# Fitting a helical minibinder to a PilZ domain-containing protein

A tryptophan carried on a loop was the most distinctive feature of this site, offering a broad ring to pack against and an NH group to donate a hydrogen bond. The target was a PilZ domain-containing protein from Sphingomonas, and the binder was a helical miniprotein of 72 residues. Every structure here, like every gain, loss or unchanged outcome, was computed rather than measured.

Target sequence: MRGDRRGLKITQGVDRREAMRWPVSIAVAVKESRFCFQDVRLVEISRLGCRLETGFLLELGMETVLRLPGFKPLPAKVVWSNRAAAGLQFLAPLHPGVVTHIISLPTPEQQASYRPLSEPG

Starting binder: LRPLTDREQRRAMRRLVALLRAFRMAENRGDRRAMRRITRRFKRVFERIKGRASPNMVAEVRHLIAFMESQQ

Co-folded model of the target and the binder:
């Protein structure tokens, strides 16, 4: 466990705000700046928030928007971030039906039209 | 009762996710009978672990059950 930086231990201490995060793998877009959305991976979702694999920093406390296929944009606030990942809190708790729909979305791998050549590993 | 291990919790979550996906498919096709059957199975899977699940897991699952029942 070298480099015990707070952001790299994202799942340490489950979020206690009355929601568990469901594991997913969904291609989504997040507003990185006033002018730009970035394609990222949604890896955990709950009624209250989500976790993204980003590859870049988001400004802490920034109000942002998460864009998912087939949904209205979801307003959120950045509650933590590091260069690999970020946690967002939705400005309003999601309806359970919305959570169910998000869980049903195809993964980036399922969206690809070809099979990976390195599948046998 | 001992809490679920991380492995047990992940396994239970995967089963519950699979059932949620099945529910959505049934709902998209208007198959109310399948929705009821899947909801019952979802509840049964959860009841088996409820006494060992974290408060956060219990609360989240109860919201989902209420939603599934409201759609029937």
């Amino acid at each position: 466990m070298r480099g015990d930086r707070r952001g790299l231990k994202i799942t340490q201490g489950v979020d206690r705000r009355e929601a568990m995060r469901w594991p997913v793998s969904i291609a989504v877009a997040v507003k990185e700046s006033r002018f730009c959305f970035q394609d990222v991976r949604l890896v955990e979702i709950s009624r209250l928030g989500c976790r993204l694999e980003t590859g870049f920093l988001l400004e802490l406390g920034m109000e942002t928007v998460l864009r998912l296929p087939g949904f209205k944009p979801l307003p959120a606030k950045v509650v933590w971030s590091n260069r690999a990942a970020a946690g967002l809190q939705f400005l309003a708790p999601l309806h359970p039906g919305v959570v169910t729909h998000i869980i049903s979305l195809p993964t980036p791998e399922q969206q690809a039209s070809y099979r990976p050549l390195s599948e046998p590993g | 009762l001992r809490p679920l291990t991380d492995r047990e919790q992940r396994r239970a979550m995967r089963r519950l996710v699979a059932l949620l996906r099945a529910f959505r498919m049934a709902e998209n096709r208007g198959d109310r009978r399948a929705m009821r059957r899947i909801t019952r199975r979802f509840k049964r899977v959860f009841e088996r672990i409820k006494g060992r699940a974290s408060p956060n897991m219990v609360a989240e699952v109860r919201h989902l059950i209420a939603f599934m029942e409201s759609q029937q």

In the starting model, the target's W22 was surrounded by M13, L16 and V17 from binder helix 1 and by E60, V61 and L64 from helix 3. The binder's L20, R21, R24 and F67 lay against a helical stretch of the target between P96 and S104. This design was the first lead, and each trial was made on the current lead.

## Trial 1: R24N + N56H + M57V

With R24N + N56H + M57V, the modelled interface deteriorated. Binder R24 had hydrogen-bonded to the target's H101, M57 had rested on target M20, and N56 had only grazed that loop. Shorter side chains at 24 and 57 may have fallen out of reach, but the variant could not be placed reliably.

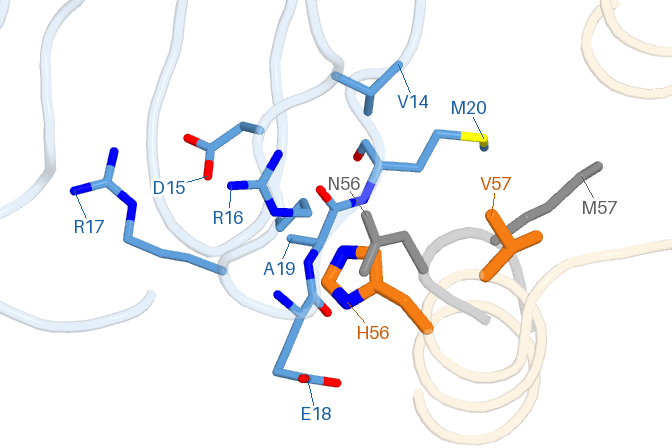
N56H and M57V are overlaid on the earlier pose near target R17 to M20, with old side chains gray, new ones orange and target residues blue. These views use one predicted model apiece and draw its polar contacts as dashes; some don't hold up in repeat predictions, and the text doesn't count them.

## Trial 2: M13F

M13F left predicted binding about the same and was not kept. The helix 1 methionine had nestled against the target's M20, W22 and P23. The variant's docking was uncertain, so whether a ring could do the same job remained open.

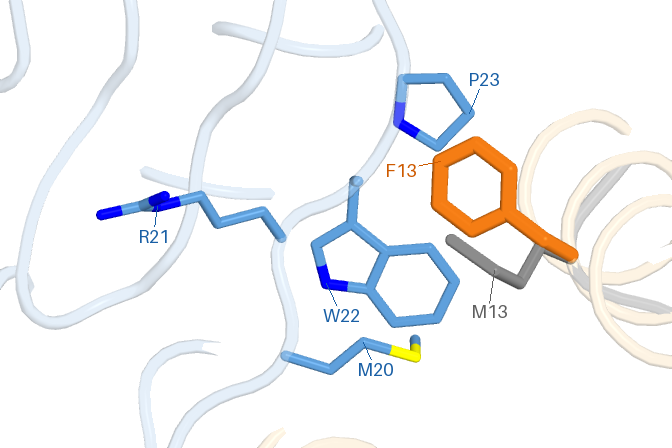
M13F is superimposed on the earlier pose beside target M20 to P23.

## Trial 3: R24D

The R24D variant was expected to be a weaker binder. Arginine had stretched along the target's T100, H101 and S104. No dependable pose emerged for aspartate, whose shorter reach or reversed charge could account for the loss.

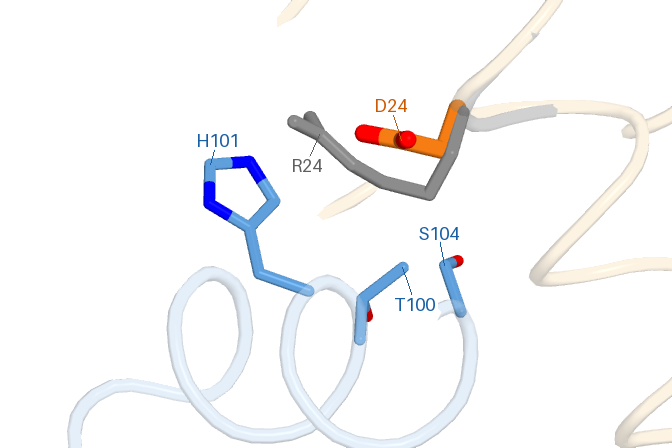
R24D is laid onto the earlier pose with target T100, H101 and S104.

## Trial 4: R24L + L64Y + F67P

R24L + L64Y + F67P made the modelled interface deteriorate, and the binding geometry was unresolved. Leucine could not supply the hydrogen bond to target H101, and tyrosine added bulk beside target W22. Proline removed a ring from the target's H95, P96 and G97 and may also have disturbed helix 3.

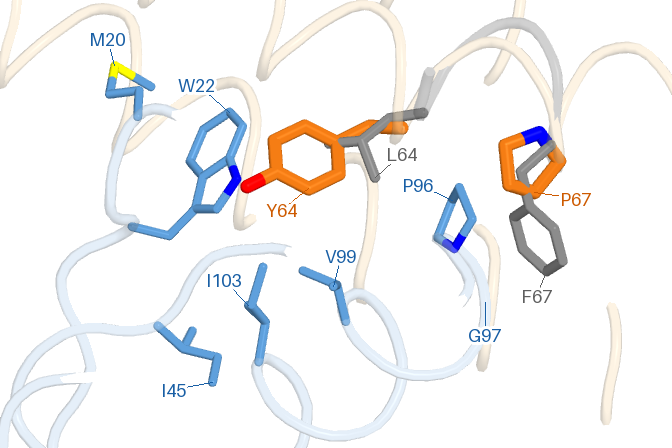
L64Y and F67P appear on the earlier pose near target W22, P96 and G97.

## Trial 5: L20V + E60R + L64W

Weaker binding was predicted for L20V + E60R + L64W. Binder L20 had touched the target's T100 and I103, while E60 had accepted a hydrogen bond from target W22, which an arginine side chain cannot do. A tryptophan at 64 might also have crowded that ring, though there was no trustworthy pose to check.

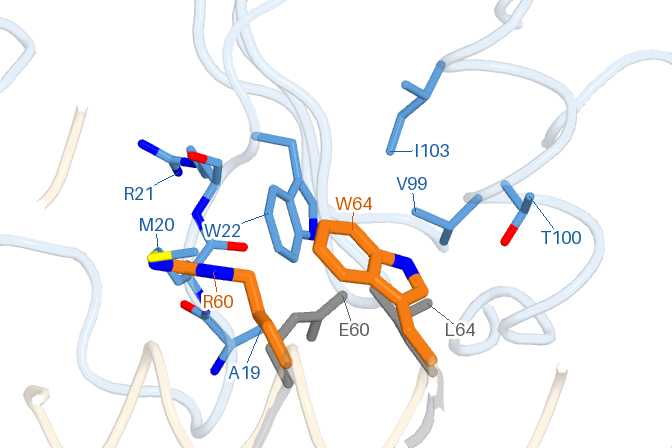
E60R and L64W are overlaid on the earlier pose around target M20, W22 and I103.

## Trial 6: L16Y

L16Y improved the modelled interface greatly and gave the new lead. Like leucine, the helix 1 tyrosine lay against target W22, presumably offering a better aromatic fit.

The binder also shifted. Its Q9 reached the target's M20, its R14 reached P23 and its L20 reached S104, while binder R24, V61 and H63 lost their packing against target H101, W22 and R47, respectively. The benefit may have come from this reseating as much as from the ring itself.

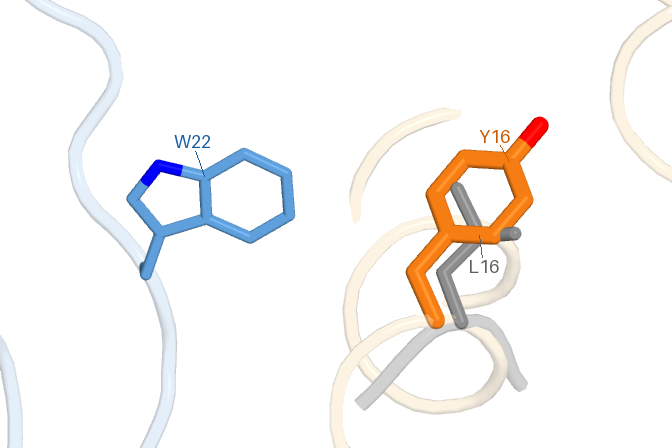
L16Y is shown beside target W22, with the old binder laid onto the new pose.

## Trial 7: R10F + E60D + F67L

R10F + E60D + F67L was expected to give a much weaker binder. In the current lead, R10 formed a salt bridge with target E44, F67 touched target T100, and E60 hydrogen-bonded to both the target's W22 and its M20 backbone. Aspartate may have been too short to bridge these groups, but the complex was poorly defined and the substitutions could not be separated.

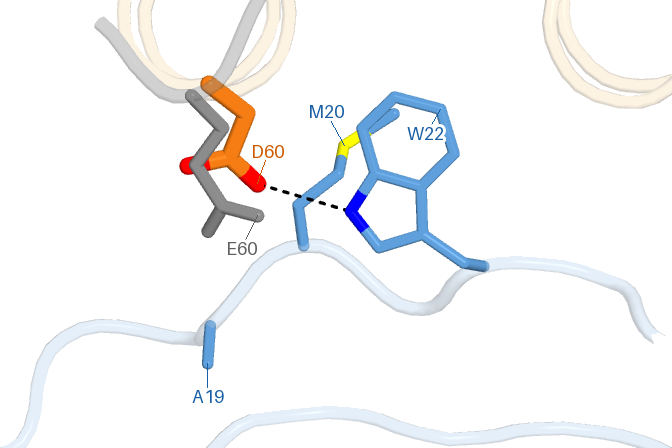
E60D is shown with target A19, M20 and W22.

## Trial 8: L20R + E60K + F67V

The modelled interface deteriorated sharply with L20R + E60K + F67V, and no convincing arrangement was found. Lysine could not accept the hydrogen bonds made by binder E60. Arginine put a charge where leucine had met the target's I103 and S104, and valine offered less surface to target T100. Any of these could have contributed.

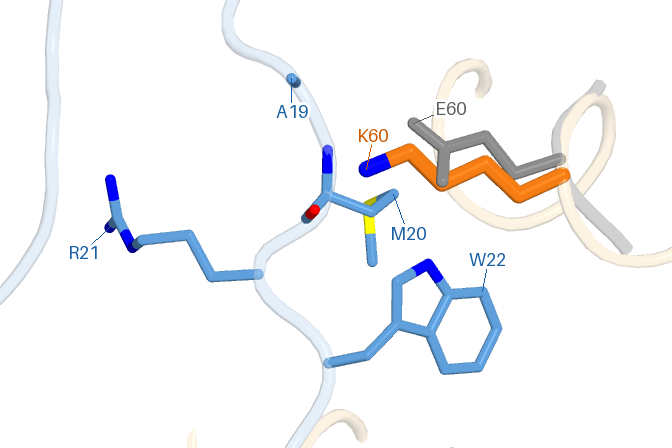
E60K is superimposed on the earlier pose beside target A19 to W22.

## Trial 9: R14K + L20F + E60I

For R14K + L20F + E60I, the prediction was a much weaker binder. The helix 1 substitutions altered side chains that had touched the target's P23, I103 and S104, and isoleucine removed the carboxylate at 60. The pose was again uncertain. Each replacement of binder E60 had now accompanied a loss, though always alongside other substitutions.

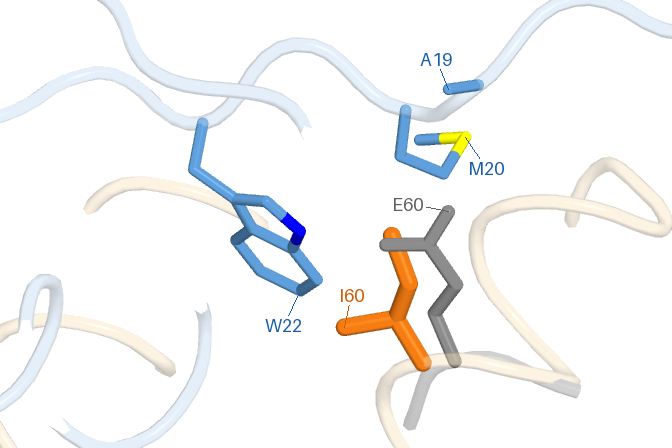
E60I is laid onto the earlier pose next to target A19, M20 and W22.

## Trial 10: R10Y + N56D + F67Y

After R10Y + N56D + F67Y, the modelled interface deteriorated. Binder Y10 leaned on target P23 in place of the salt bridge to E44, and D56 touched target E18 without asparagine's hydrogen bond to its backbone. Y67 stayed on target T100, but binder V17 lost touch with target I103. The new packing apparently did not repay these losses.

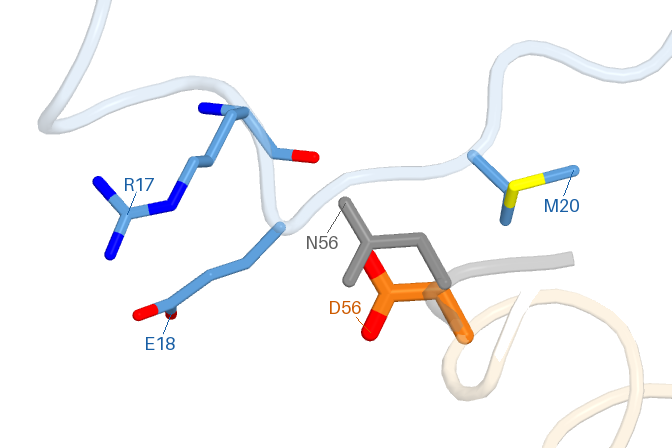
N56D is shown near target R17, E18 and M20.

## Trial 11: Y16F + N56D + L64I

Y16F + N56D + L64I was expected to give a much stronger binder, and all three substitutions passed into the current lead. F16 and I64 both stayed against target W22, although position 64 gave up target T100. D56 again traded a backbone hydrogen bond for simple contact with target E18.

Elsewhere, binder V61 returned to target W22 and F67 reached target H101. Dropping the hydroxyl at 16 and moving the branch at 64 plausibly let the helices close more snugly around the tryptophan, but neither change was tested alone.

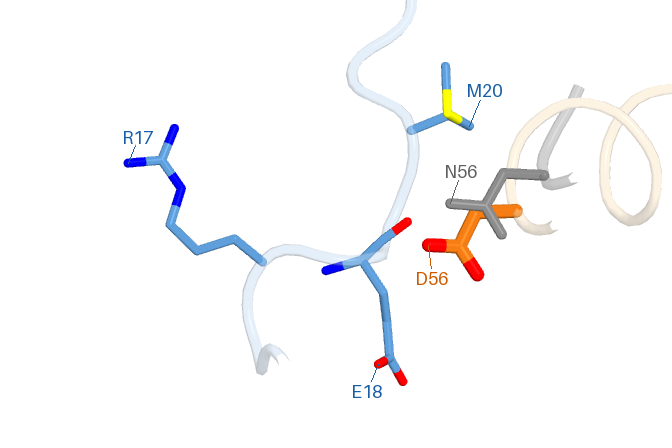
Target R17, E18 and M20 are drawn around N56D.

## Trial 12: R14F + R21D + R29D

With R14F + R21D + R29D, all in helix 1, the modelled interface deteriorated badly. R14 had touched target P23, and R21 had hydrogen-bonded to the backbone of target I103 and L105, whereas R29 had no consistent partner. Aspartate cannot donate hydrogen bonds to backbone carbonyls, which made R21D a reasonable suspect, although the variant had no reliable pose.

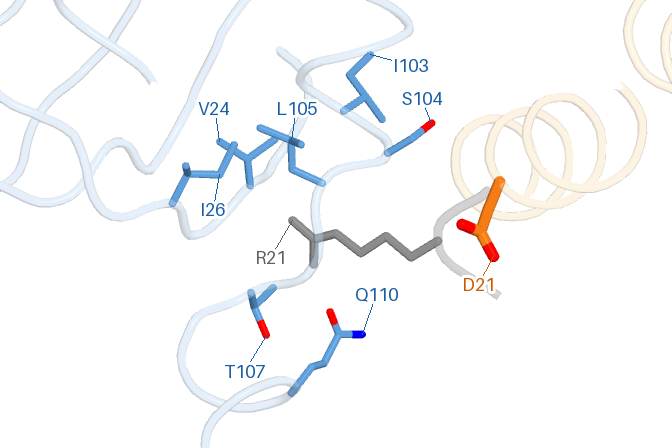
R21D is shown with target I103, S104, L105 and their neighbors.

## Trial 13: M13P

M13P was predicted to weaken binding greatly. Methionine had spanned the target's M20, R21, W22 and P23, whereas proline reached only M20 and W22. Binder E60 gained contact with target R47, but Q9 came away from target M20 and V61 from W22. Proline probably both underfilled the space and distorted helix 1.

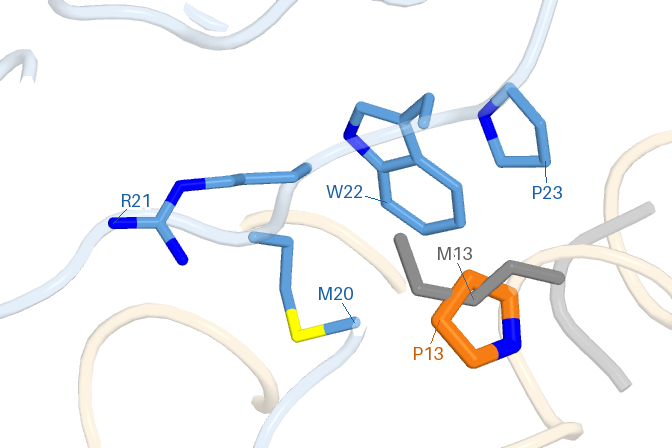
M13P is drawn against target M20 to P23.

## Trial 14: H63F

The modelled interface improved with H63F, which was carried forward. The helix 3 histidine had touched only target P96, while phenylalanine covered H95, P96 and G97. Proline and glycine present a shallow surface that a flat, nonpolar ring would be expected to suit. Binder D56 also came into contact with target R17.

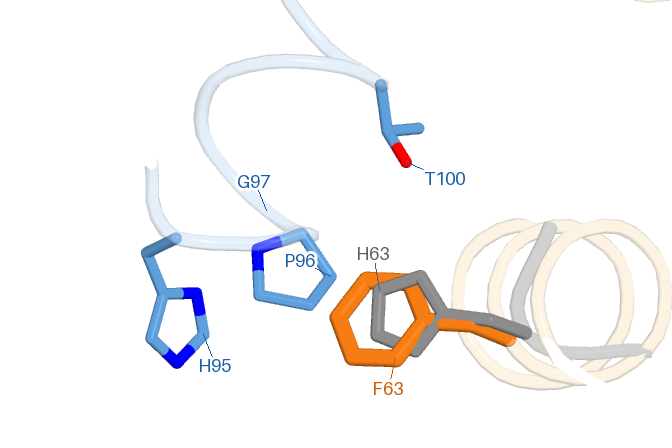
H63F is shown beside target H95, P96, G97 and T100.

## Trial 15: D56N

D56N made no appreciable difference to predicted binding, so the current lead stood. Asparagine exchanged contact with target R17 for a hydrogen bond to the E18 backbone, and binder L20 picked up target T100. This neutral reversion suggested that the gain in trial 11 owed more to the substitutions at 16, 64 or both.

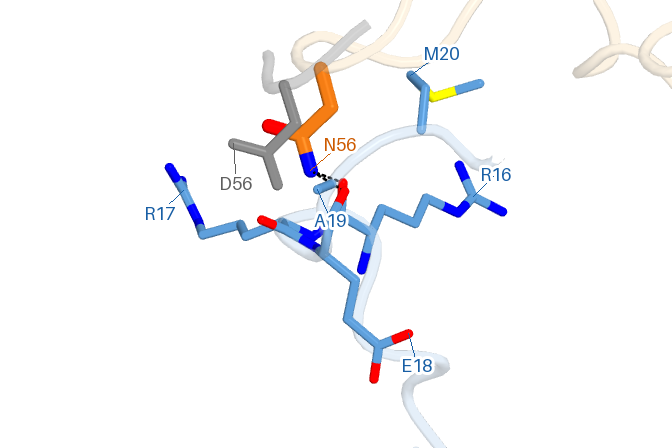
D56N appears alongside target R16 to M20.

## Trial 16: D56H

With D56H the modelled interface held level, and aspartate was retained. In place of the contact with target R17, histidine hydrogen-bonded to the backbone and side chain of target E18 and touched M20. The extra contacts brought no evident benefit, perhaps because water competes well for polar groups on this loop.

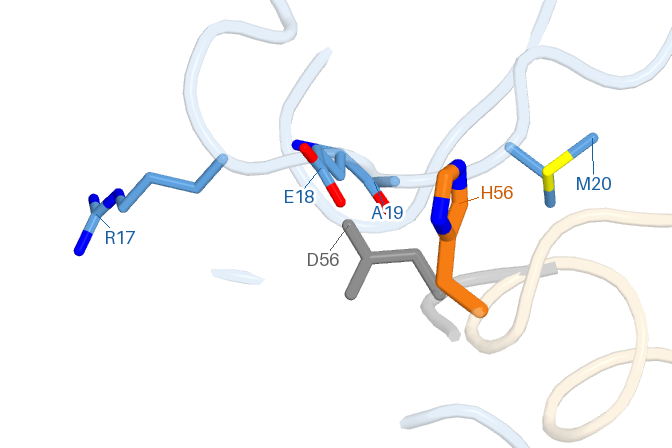
D56H is shown near target R17, E18, A19 and M20.

## Trial 17: M13F

M13F, made this time on the current lead, was expected to give a much weaker binder. Phenylalanine touched the same target residues as methionine, M20 through P23, and only the contact between binder Q9 and target M20 was lost. The contacts did not explain so large a drop. Since the same substitution was neutral in trial 2, the remodelled interface may have had less room for a rigid ring.

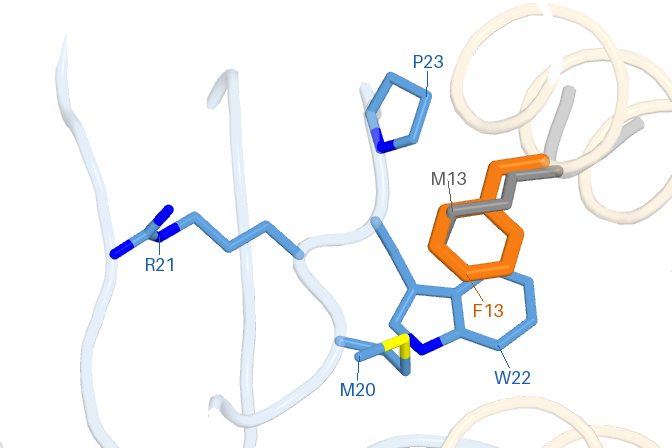
M13F is drawn with target M20, R21, W22 and P23.

## Trial 18: L20R

L20R caused the modelled interface to deteriorate severely. Leucine had rested on the target's I103 and S104, while arginine touched W22 and I103 and hydrogen-bonded to the I103 backbone. Binder D6 gained a salt bridge to target R17 as D56 lost its contact there. The cost of bringing a charge into nonpolar surroundings probably outweighed the new polar bonds.

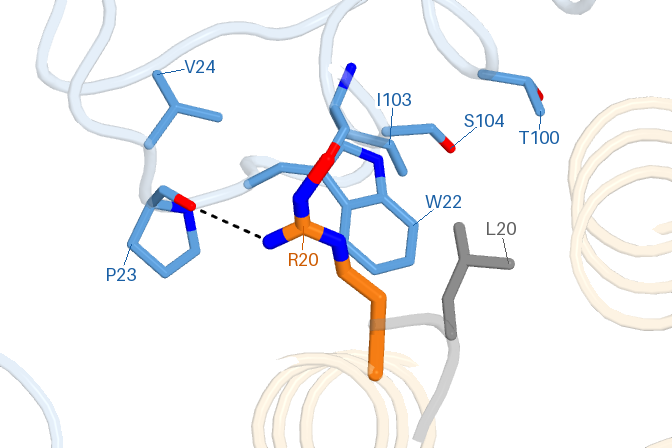
L20R is shown among target W22, T100, I103 and S104.

## Trial 19: R24F + F63A + I64V

A much weaker binder was expected from R24F + F63A + I64V. F24 lay along the target's T100, H101 and S104 but lacked arginine's hydrogen bond to S104. A63 left the patch around target P96 uncovered, while V64 touched target W22 and T100.

Binder L20 also moved from target S104 to T100, and R14 and D56 lost target P23 and R17, respectively. Given trial 14, removing the ring at 63 probably contributed, though its share could not be isolated.

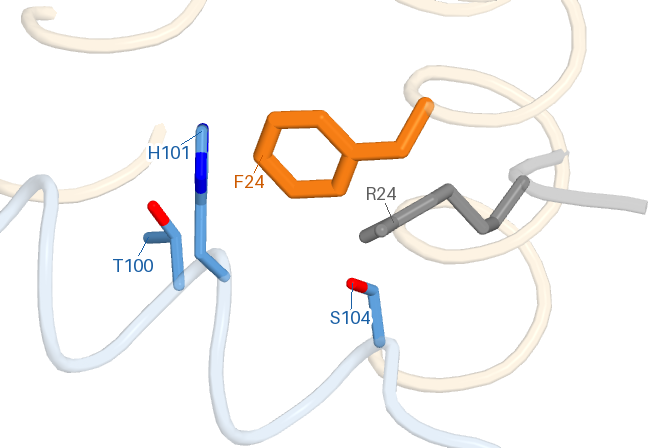
R24F appears next to target T100, H101 and S104.

## The final design

The best design came from trial 14 and differed from the start by L16F + N56D + H63F + L64I. It was expected to be a much stronger binder than the starting design, and its interface was predicted with confidence.

Final binder: LRPLTDREQRRAMRRFVALLRAFRMAENRGDRRAMRRITRRFKRVFERIKGRASPDMVAEVRFIIAFMESQQ

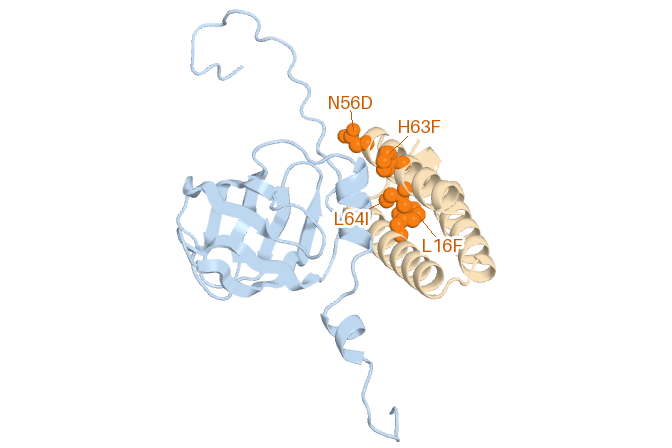
The whole final complex shows the target in pale blue and the binder in pale orange, with side chains that differ from the start as orange spheres.

## What this target wants from a binder

The predictions favored a close nonpolar collar around target W22: an aromatic ring at binder position 16, a flexible methionine at 13, and aliphatic side chains at 17, 61 and 64. Glutamate at 60 completed it with hydrogen bonds to the target's W22 and M20 backbone, though its importance was inferred only from combined substitutions.

Along the target's helix, the best model placed phenylalanine at binder position 63 over P96 and G97, another at 67 against T100 and H101, and leucine at 20 against I103. Binder arginines at 21 and 24 donated hydrogen bonds around the end of that helix. Position 56 was permissive, accepting aspartate, asparagine or histidine about equally.

The predictions disfavored proline at binder position 13, phenylalanine there in the refined interface, arginine at 20 and aspartate at 24, as well as combinations that removed R21, E60 or the ring at 63. Added hydrogen bonds did not by themselves strengthen predicted binding, and every gain involved an aromatic side chain set against the target's W22 or its P96 patch.